# Side-chain replacements in a nanobody against a DUF2237 protein

The target is a DUF2237 domain-containing protein from Pseudomonadota.

Target sequence: MCYEKNALNVLETKLQPCSINPLTGFYRDGYCKTFNNDVGQHIICSEMNQAFLDFSKTRGNDLITAVPEYNFRGLTPGDRWCLCADRWIEAFNNNIAPTVVLESTNIKMLEKIDFNTLKKFGIEFQNLN

Starting nanobody, numbered sequentially along the chain: QVQLQESGGGLVQAGGSLRLSCAASGTILESYAVGWYRQAPGKERELVAGIIGDDITNYADSVKSRFTISRDNAKNTVYLQMNSLKPEDTAVYYCAAQWDFTPSVLYWGQGTQVTVSS

Here is the predicted structure of the unmutated complex.
């Protein structure tokens, strides 16, 4: 099994699963882990909404259309996905970034965006005090 | 049916420049994240530069400011401009295409040798 026992999230705790249904992650094991050959760095667990899905499609990243030969059913609002880090940043720069599950987001995301900015999108902070 | 072909490698003196090309057939590269990788003898293959979407680029720290990745969608080609080359840049350079919804399935080219002499 390919789980890294020491994998950490952006809160510096044990990386939690992002989604099993849909099954996500570079390794298709539900976790936002990456490896040297992951150009997109699929490390940020994002909760889909329709606005982001439509935006991403117009930017050439169609996550809506099913591709059955790769066991990809397409995403709908509410689905969680290990999103390409730079696609999240692109959405952030366009004020349309989706909500993030911080416990399921790889600590490597902090190489691209500071924690205080990222946590404003965390479902853990947006739904609570 | 997806085929990637690298070109533009060769022998160059330290401080020199090369431009690598990755041309695709059987698919449209515009829809892919495309990376340039290199593998020196006895070393693991490493990602050197990547381009996502129209112009989102990333670079390994060892090549920042010296290498530039770009794409020309009309020619279905991705380029790696390598300036200020150093002997440690000597490697076989590969391009690879990655589809975002299934990132572990990569399409690889056959590679092109870059040799930088002092």
């Amino acid at each position: 099994m390919c789980y890294e026992k020491n994998a950490l999230n952006v809160l510096e705790t044990k990386l939690q699963p992002c989604s099993i249904n849909p099954l996500t992650g570079f390794y298709r094991d539900g976790y936002c882990k990456t490896f040297n050959n992951d150009v997109g760095q699929h490390i940020i667990c994002s909760e889909m909404n329709q606005a982001f899905l439509d935006f991403s499609k117009t930017r050439g990243n169609d996550l809506i259309t099913a591709v059955p030969e790769y066991n990809f059913r397409g995403l709908t609002p509410g689905d969680r996905w290990c999103l390409c880090a730079d696609r999240w940043i692109e959405a952030f720069n366009n004020n349309i970034a989706p909500t993030v599950v911080l416990e399921s987001t790889n600590i490597k995301m902090l190489e691209k965006i500071d924690f205080n900015t990222l946590k404003k999108f965390g479902i853990e902070f947006q739904n609570l005090n | 049916q997806v085929q990637l072909q690298e070109s533009g490698g060769g022998l160059v003196q330290a401080g020199g420049s090369l431009r690598l090309s990755c041309a695709a057939s059987g698919t449209i590269l515009e829809s892919y994240a495309v990376g340039w990788y290199r593998q020196a003898p006895g070393k693991e293959r490493e990602l050197v530069a990547g381009i996502i979407g129209d112009d989102i680029t990333n670079y390994a720290d060892s090549v920042k400011s010296r290498f530039t990745i770009s794409r020309d969608n009309a020619k279905n080609t991705v380029y790696l401009q390598m300036n200020s080359l150093k002997p440690e840049d000597t490697a076989v350079y590969y391009c690879a295409a990655q589809w975002d919804f299934t990132p572990s399935v990569l399409y690889w080219g056959q590679g092109t040798q870059v040799t930088v002499s002092s």

None of these binders has been made or tested, so every structure and outcome here is a computed prediction.

## Trial 1: T102G

With T102G in CDR3, the modelled interface deteriorates. Thr102 rests against the target's Tyr70, whereas glycine only grazes Arg28 and His42. The binder's Pro103 also loses its packing on His42, and Asn58 and Gln98 each give up a hydrogen bond. Glycine removes contact surface and probably loosens the loop too. The starting design remains the template.

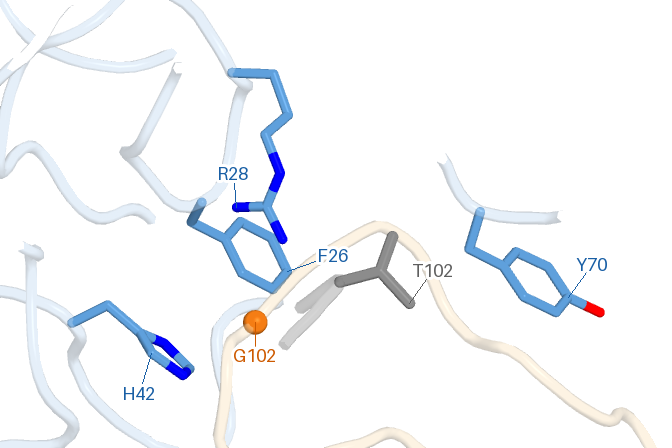
T102G near target Phe26, Arg28, His42 and Tyr70, with the old side chain gray, the new one orange and target residues blue. Throughout, dashed lines are the polar contacts of just the one model drawn; the text counts only contacts that most of the models share.

## Trial 2: P103S

P103S, one step along CDR3, is predicted to bind far more weakly. Pro103 lies against the target's Phe26 and His42, and the serine variant has no reliable docked position. Proline both restrains the backbone and offers a nonpolar face to aromatic rings, and either role could matter here.

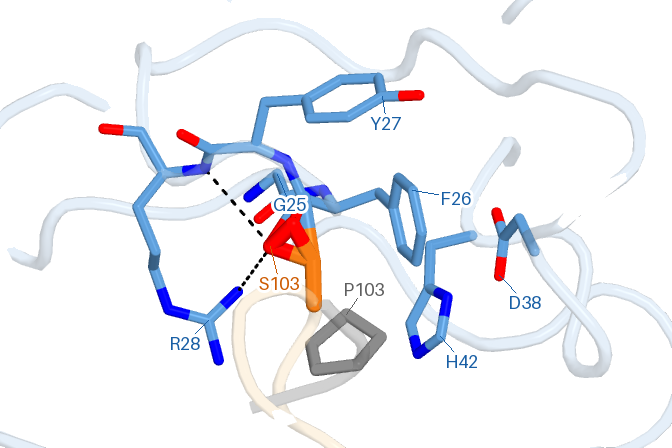
P103S with target Phe26, Arg28, Asp38 and His42.

## Trial 3: G35L

The modelled interface deteriorates sharply with G35L in CDR1. Gly35 makes only glancing contact with the target's Val39, and with leucine no convincing complex emerges. There may simply be no room for a large side chain.

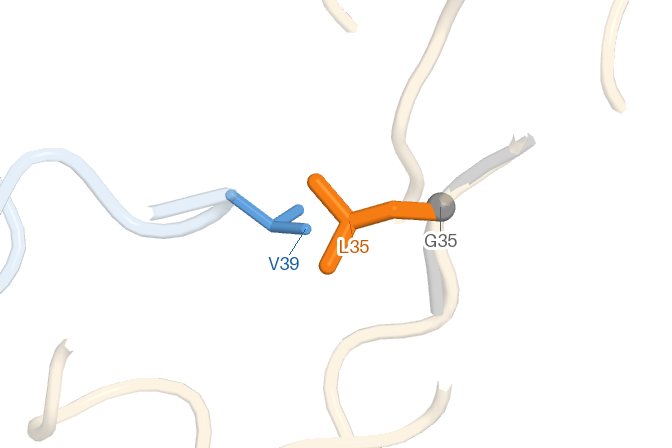
G35L beside target Val39, with the variant laid onto the template's pose.

## Trial 4: P103A

P103A is also predicted to bind much more weakly. The template's proline packs on target Phe26 and His42, but the alanine variant finds no dependable binding arrangement. Since alanine is nonpolar, serine's hydroxyl is unlikely to be the whole explanation for the earlier loss.

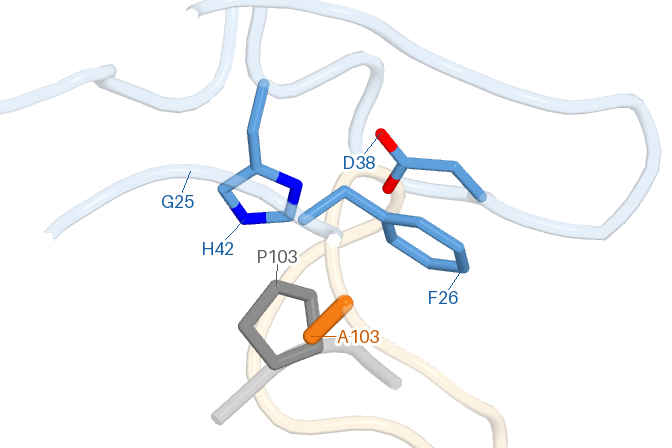
P103A, laid onto the template's pose, with target Gly25, Phe26, Asp38 and His42.

## Trial 5: I56T

I56T in CDR2 leaves the modelled interface essentially unchanged. Ile56 leans on Asp86 and Glu90 in a target helix, and the shorter threonine reaches only Asp86. A hydroxyl may suit these acidic surroundings well enough to offset the lost contact. The template keeps isoleucine.

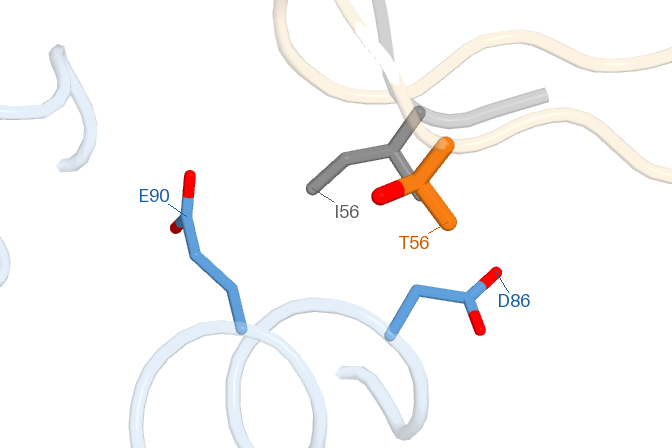
I56T beside target Asp86 and Glu90.

## Trial 6: S104R

Predicted binding weakens with S104R in CDR3. Serine packs on the target's Phe26, which the much longer arginine merely brushes. Elsewhere, binder Asp100 gains a salt bridge with target Arg87, among other new contacts, but Ala33 leaves target Val39 and Ile52 leaves Cys84 and Asp86. The rearrangement seems to cost more than it returns.

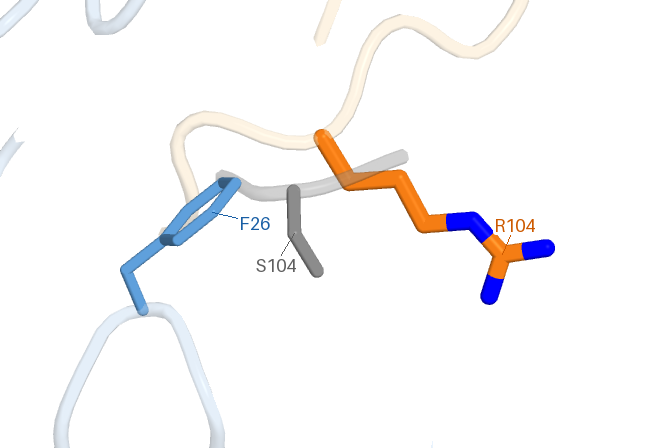
S104R next to target Phe26.

## Trial 7: G35V

Under G35V, the modelled interface deteriorates. Valine touches the target's Val39 as faintly as glycine does, and the binder shifts. New contacts form, but binder Ala33 loses Val39, and framework Tyr37 loses both its packing and its hydrogen bond with target Asn37. As with leucine, added bulk appears to disturb how the nanobody sits.

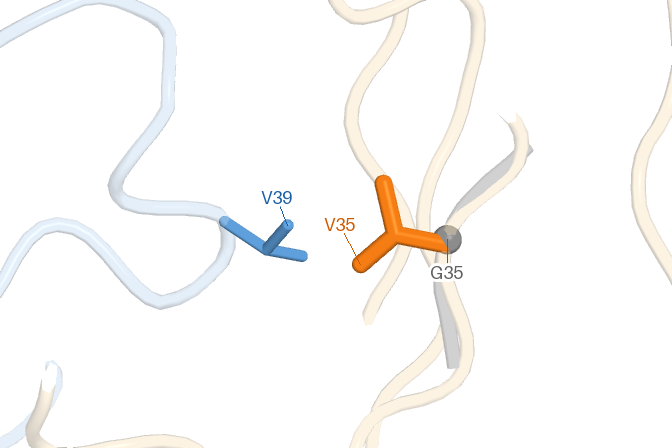
G35V near target Val39, with the template laid onto the variant's pose.

## Trial 8: P103L

P103L is predicted to bind far more weakly. Leucine has ample nonpolar surface to offer target Phe26 and His42, yet the variant does not settle into a credible complex. Polar, small and bulky replacements all fare badly, which points to proline's particular shape and backbone restraint.

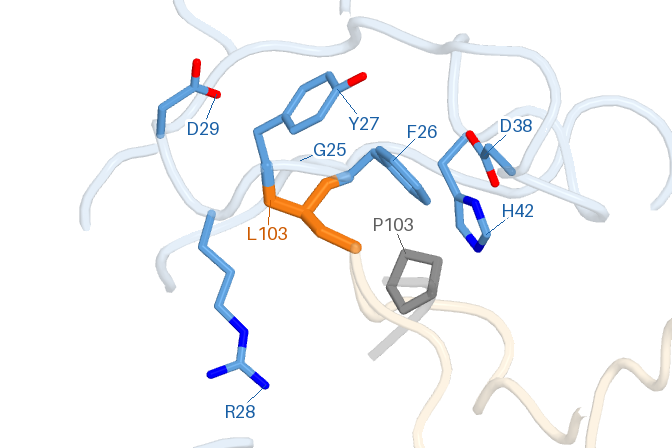
P103L among target Phe26, Tyr27, Arg28, Asp38 and His42.

## Trial 9: N58R

With N58R in CDR2, the modelled interface improves. Asparagine hydrogen-bonds to the target's Asp86. Arginine instead bonds to the Val39 backbone and to Gln41, and also packs along Gln41, while binder Trp99 gains contact with target Tyr70. Arginine's reach and multiple hydrogen-bond donors seem well suited to this target loop. N58R joins the template.

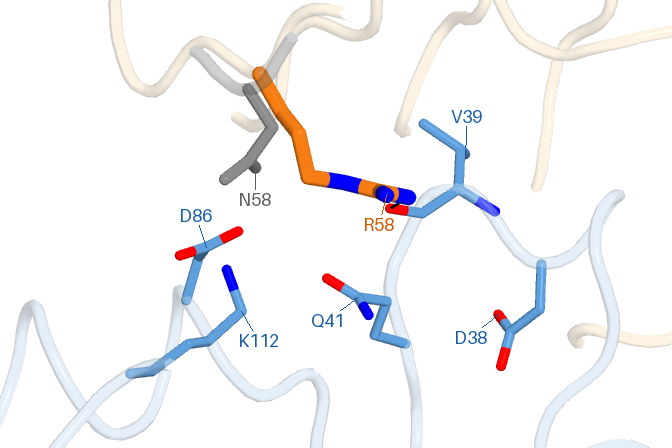
N58R with target Asp38, Val39, Gln41, Asp86 and Lys112.

## Trial 10: W99R

W99R in CDR3 is predicted to bind much more tightly. Tryptophan packs on the target's Tyr70, while arginine hardly meets it, so direct contact does not explain the gain. The additions lie elsewhere: framework Tyr37 and the backbone of framework Arg45 hydrogen-bond to target Asn36, and binder Gln98 packs on His42. Removing the bulky ring may let the nanobody seat better. The template now carries N58R + W99R.

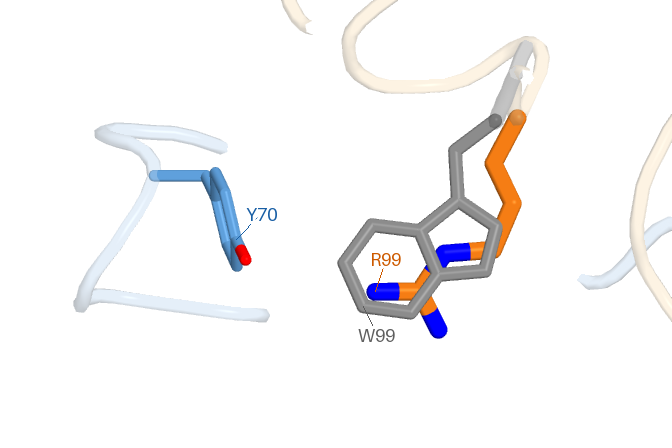
W99R beside target Tyr70.

## Trial 11: S104T

The modelled interface deteriorates with S104T. In the current template, serine only skims target Phe26 and Arg28, and threonine does the same. The contacts offer no explanation, though both larger residues tried here do worse than serine.

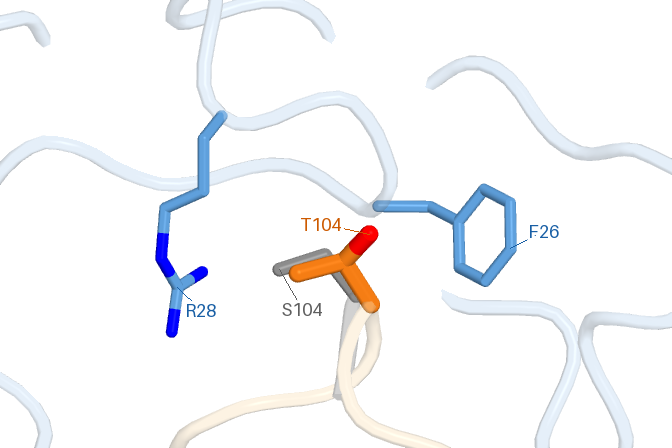
S104T near target Phe26 and Arg28.

## Trial 12: P103A

On the updated template, P103A is again predicted to bind far more weakly. This time there is a complex to inspect, in which alanine touches target Arg28 in place of Phe26 and His42. Despite new contacts from binder Asp100 and Ser104, Gln98 loses His42 and Val105 loses Tyr70. Proline appears to position its CDR3 neighbors as well as itself.

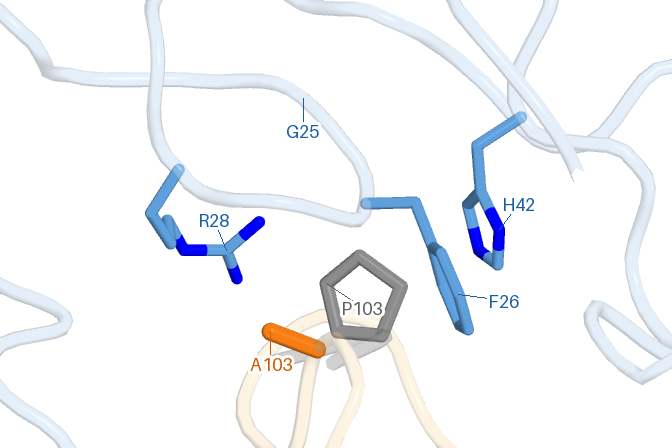
P103A with target Gly25, Phe26, Arg28 and His42.

## Trial 13: I52F

I52F in CDR2 makes the modelled interface deteriorate markedly. Isoleucine sits against target Cys84, Asp86 and Arg87, whereas phenylalanine keeps only Asp86 and reaches Val39 and Gly40. The hydrogen bond from binder Arg45 to target Asn36 also disappears. The ring is probably too large to fit without displacing other parts of the binder.

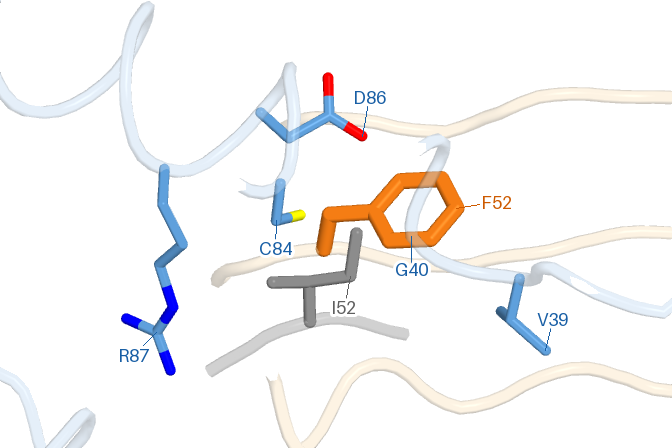
I52F among target Val39, Gly40, Cys84, Asp86 and Arg87.

## Trial 14: G50V

G50V, also in CDR2, is predicted to bind more tightly. Glycine has no consistent contact with the target, while valine packs on Val39, apparently filling spare space beside a nonpolar partner. Binder Ile52 lets go of Cys84, but salt bridges form between binder Asp55 and target Arg59 and between binder Arg58 and target Asp86. The template becomes G50V + N58R + W99R.

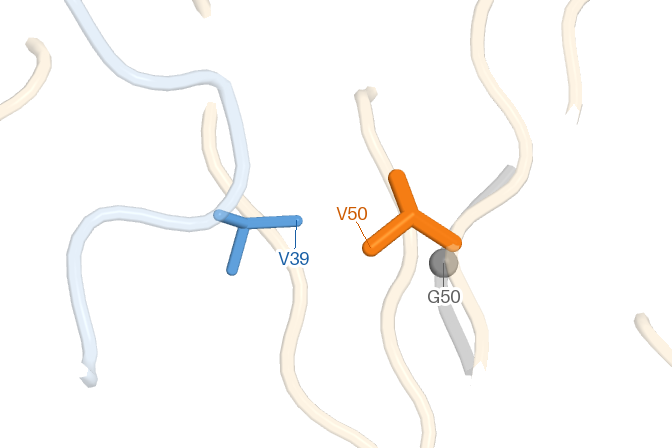
G50V beside target Val39.

## Trial 15: L106E

With L106E in CDR3, the modelled interface deteriorates severely. Leucine in this template packs on target Phe26 and Asn37. Glutamate turns to Tyr70 instead, hydrogen-bonding and packing there. Other contacts are reshuffled, with binder Tyr37 losing target Asn37 and Gln98 losing His42. A charged group is likely a poor substitute for leucine beside the Phe26 ring, even with new hydrogen bonds on offer.

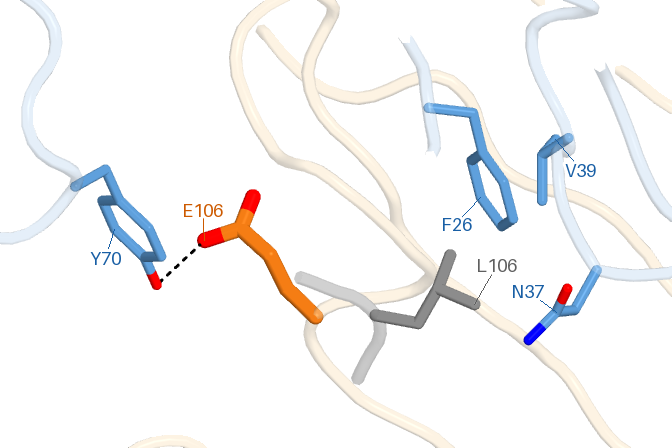
L106E with target Phe26, Asn37, Val39 and Tyr70.

## Trial 16: I56V

Predicted binding is weaker with I56V. Valine keeps isoleucine's contact with target Asp86 but falls short of Glu90. Threonine loses the same contact without a clear penalty, so that loss alone is an incomplete explanation. Threonine's hydroxyl or the different template could account for the contrast.

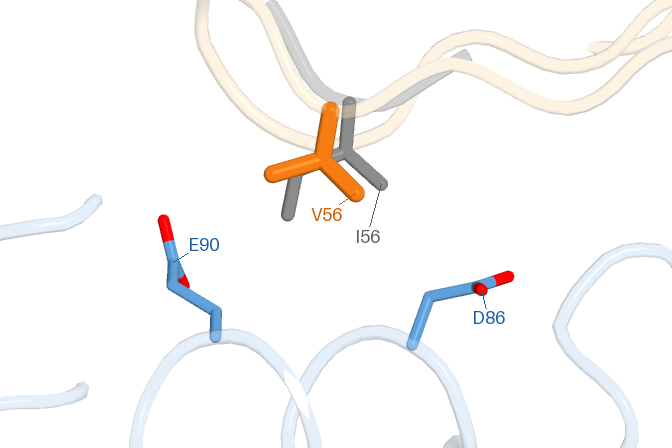
I56V beside target Asp86 and Glu90.

## Trial 17: R58Y

The modelled interface deteriorates under R58Y. Arginine hydrogen-bonds to target Val39 and Gln41 and pairs with Asp86, whereas tyrosine merely grazes Lys112. The replacement removes a positive charge close to that lysine and restores binder Ile52's contact with Cys84, but these benefits seem too small to make up for arginine's polar network.

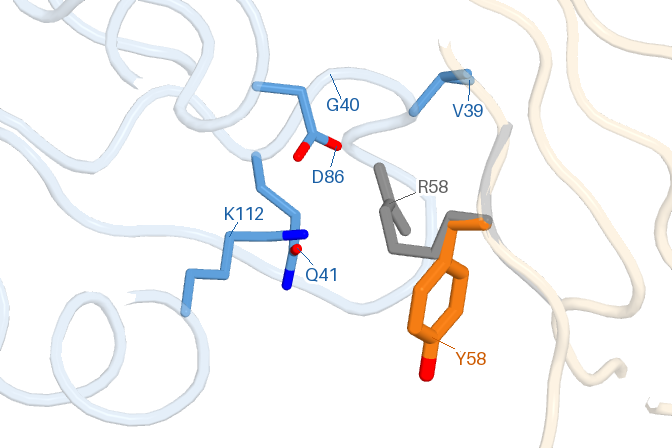
R58Y with target Val39, Gly40, Gln41, Asp86 and Lys112.

## Trial 18: T102R

T102R is predicted to bind much more weakly. Both side chains pack on the target's Tyr70, so that contact is not enough by itself. Binder Tyr37 loses its packing on target Asn37, and the Asp100 backbone loses a hydrogen bond to target Trp81. Taken with the glycine result, this suggests that compact, branched threonine helps hold CDR3 in shape.

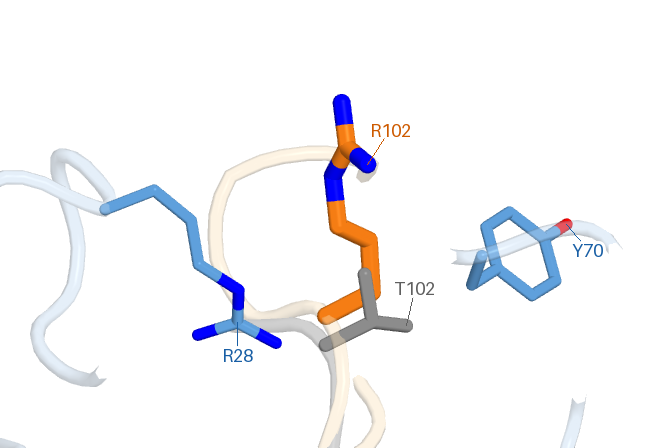
T102R near target Arg28 and Tyr70.

## The final design

The best design overall carries G50V + N58R + W99R. It is predicted to bind far more tightly than the starting nanobody, and its interface is modelled with confidence.

Final sequence: QVQLQESGGGLVQAGGSLRLSCAASGTILESYAVGWYRQAPGKERELVAVIIGDDITRYADSVKSRFTISRDNAKNTVYLQMNSLKPEDTAVYYCAAQRDFTPSVLYWGQGTQVTVSS

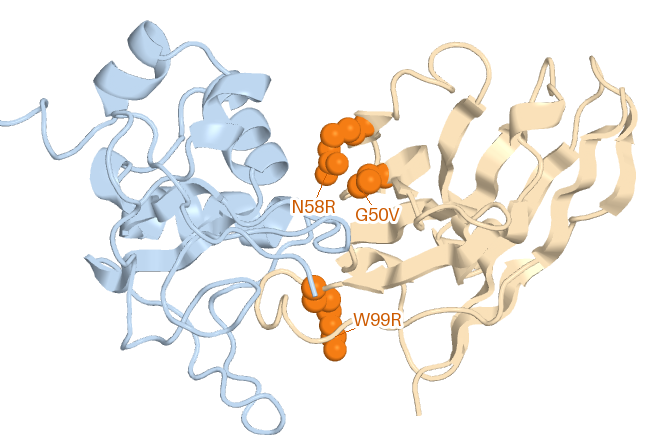
The final complex, with the target pale blue, the binder pale orange and the side chains from G50V + N58R + W99R as orange spheres.

## What this target wants from a binder

The predictions favor a close fit around the target loop from Asn36 to His42. Binder Ala33, Tyr37 and Val50 pack around its Val39, while Gln98, Arg58 and Tyr37 hydrogen-bond to the loop's backbone. Valine is favored over glycine at binder position 50, but position 35 does best as glycine, with both larger residues tried there disrupting the pose.

Against the target's aromatic residues, the models favor a well-shaped CDR3. Pro103 meets Phe26 and His42, nonpolar Leu106 covers Phe26, and Phe101, Thr102, Val105 and Tyr107 gather around Tyr70. Binder Asp100 adds hydrogen bonds to His42, Asn61 and Trp81. Small serine is preferred at position 104, and arginine beats tryptophan at 99, apparently indirectly. The roles of positions never varied rest on modelled contacts alone.

At the target helix bearing Asp86, Arg87 and Glu90, the predictions favor isoleucine at binder positions 52 and 56, with threonine tolerated at 56 in the starting design. Position 58 suits arginine, which is long and positive enough to link Asp86 with the Val39 loop.

The models argue against replacing Pro103, adding bulk at binder positions 35, 52 or 104, putting glycine or arginine at 102, or placing a negative charge at 106. Throughout, a new contact tends to pay off only when the rest of the nanobody stays well seated.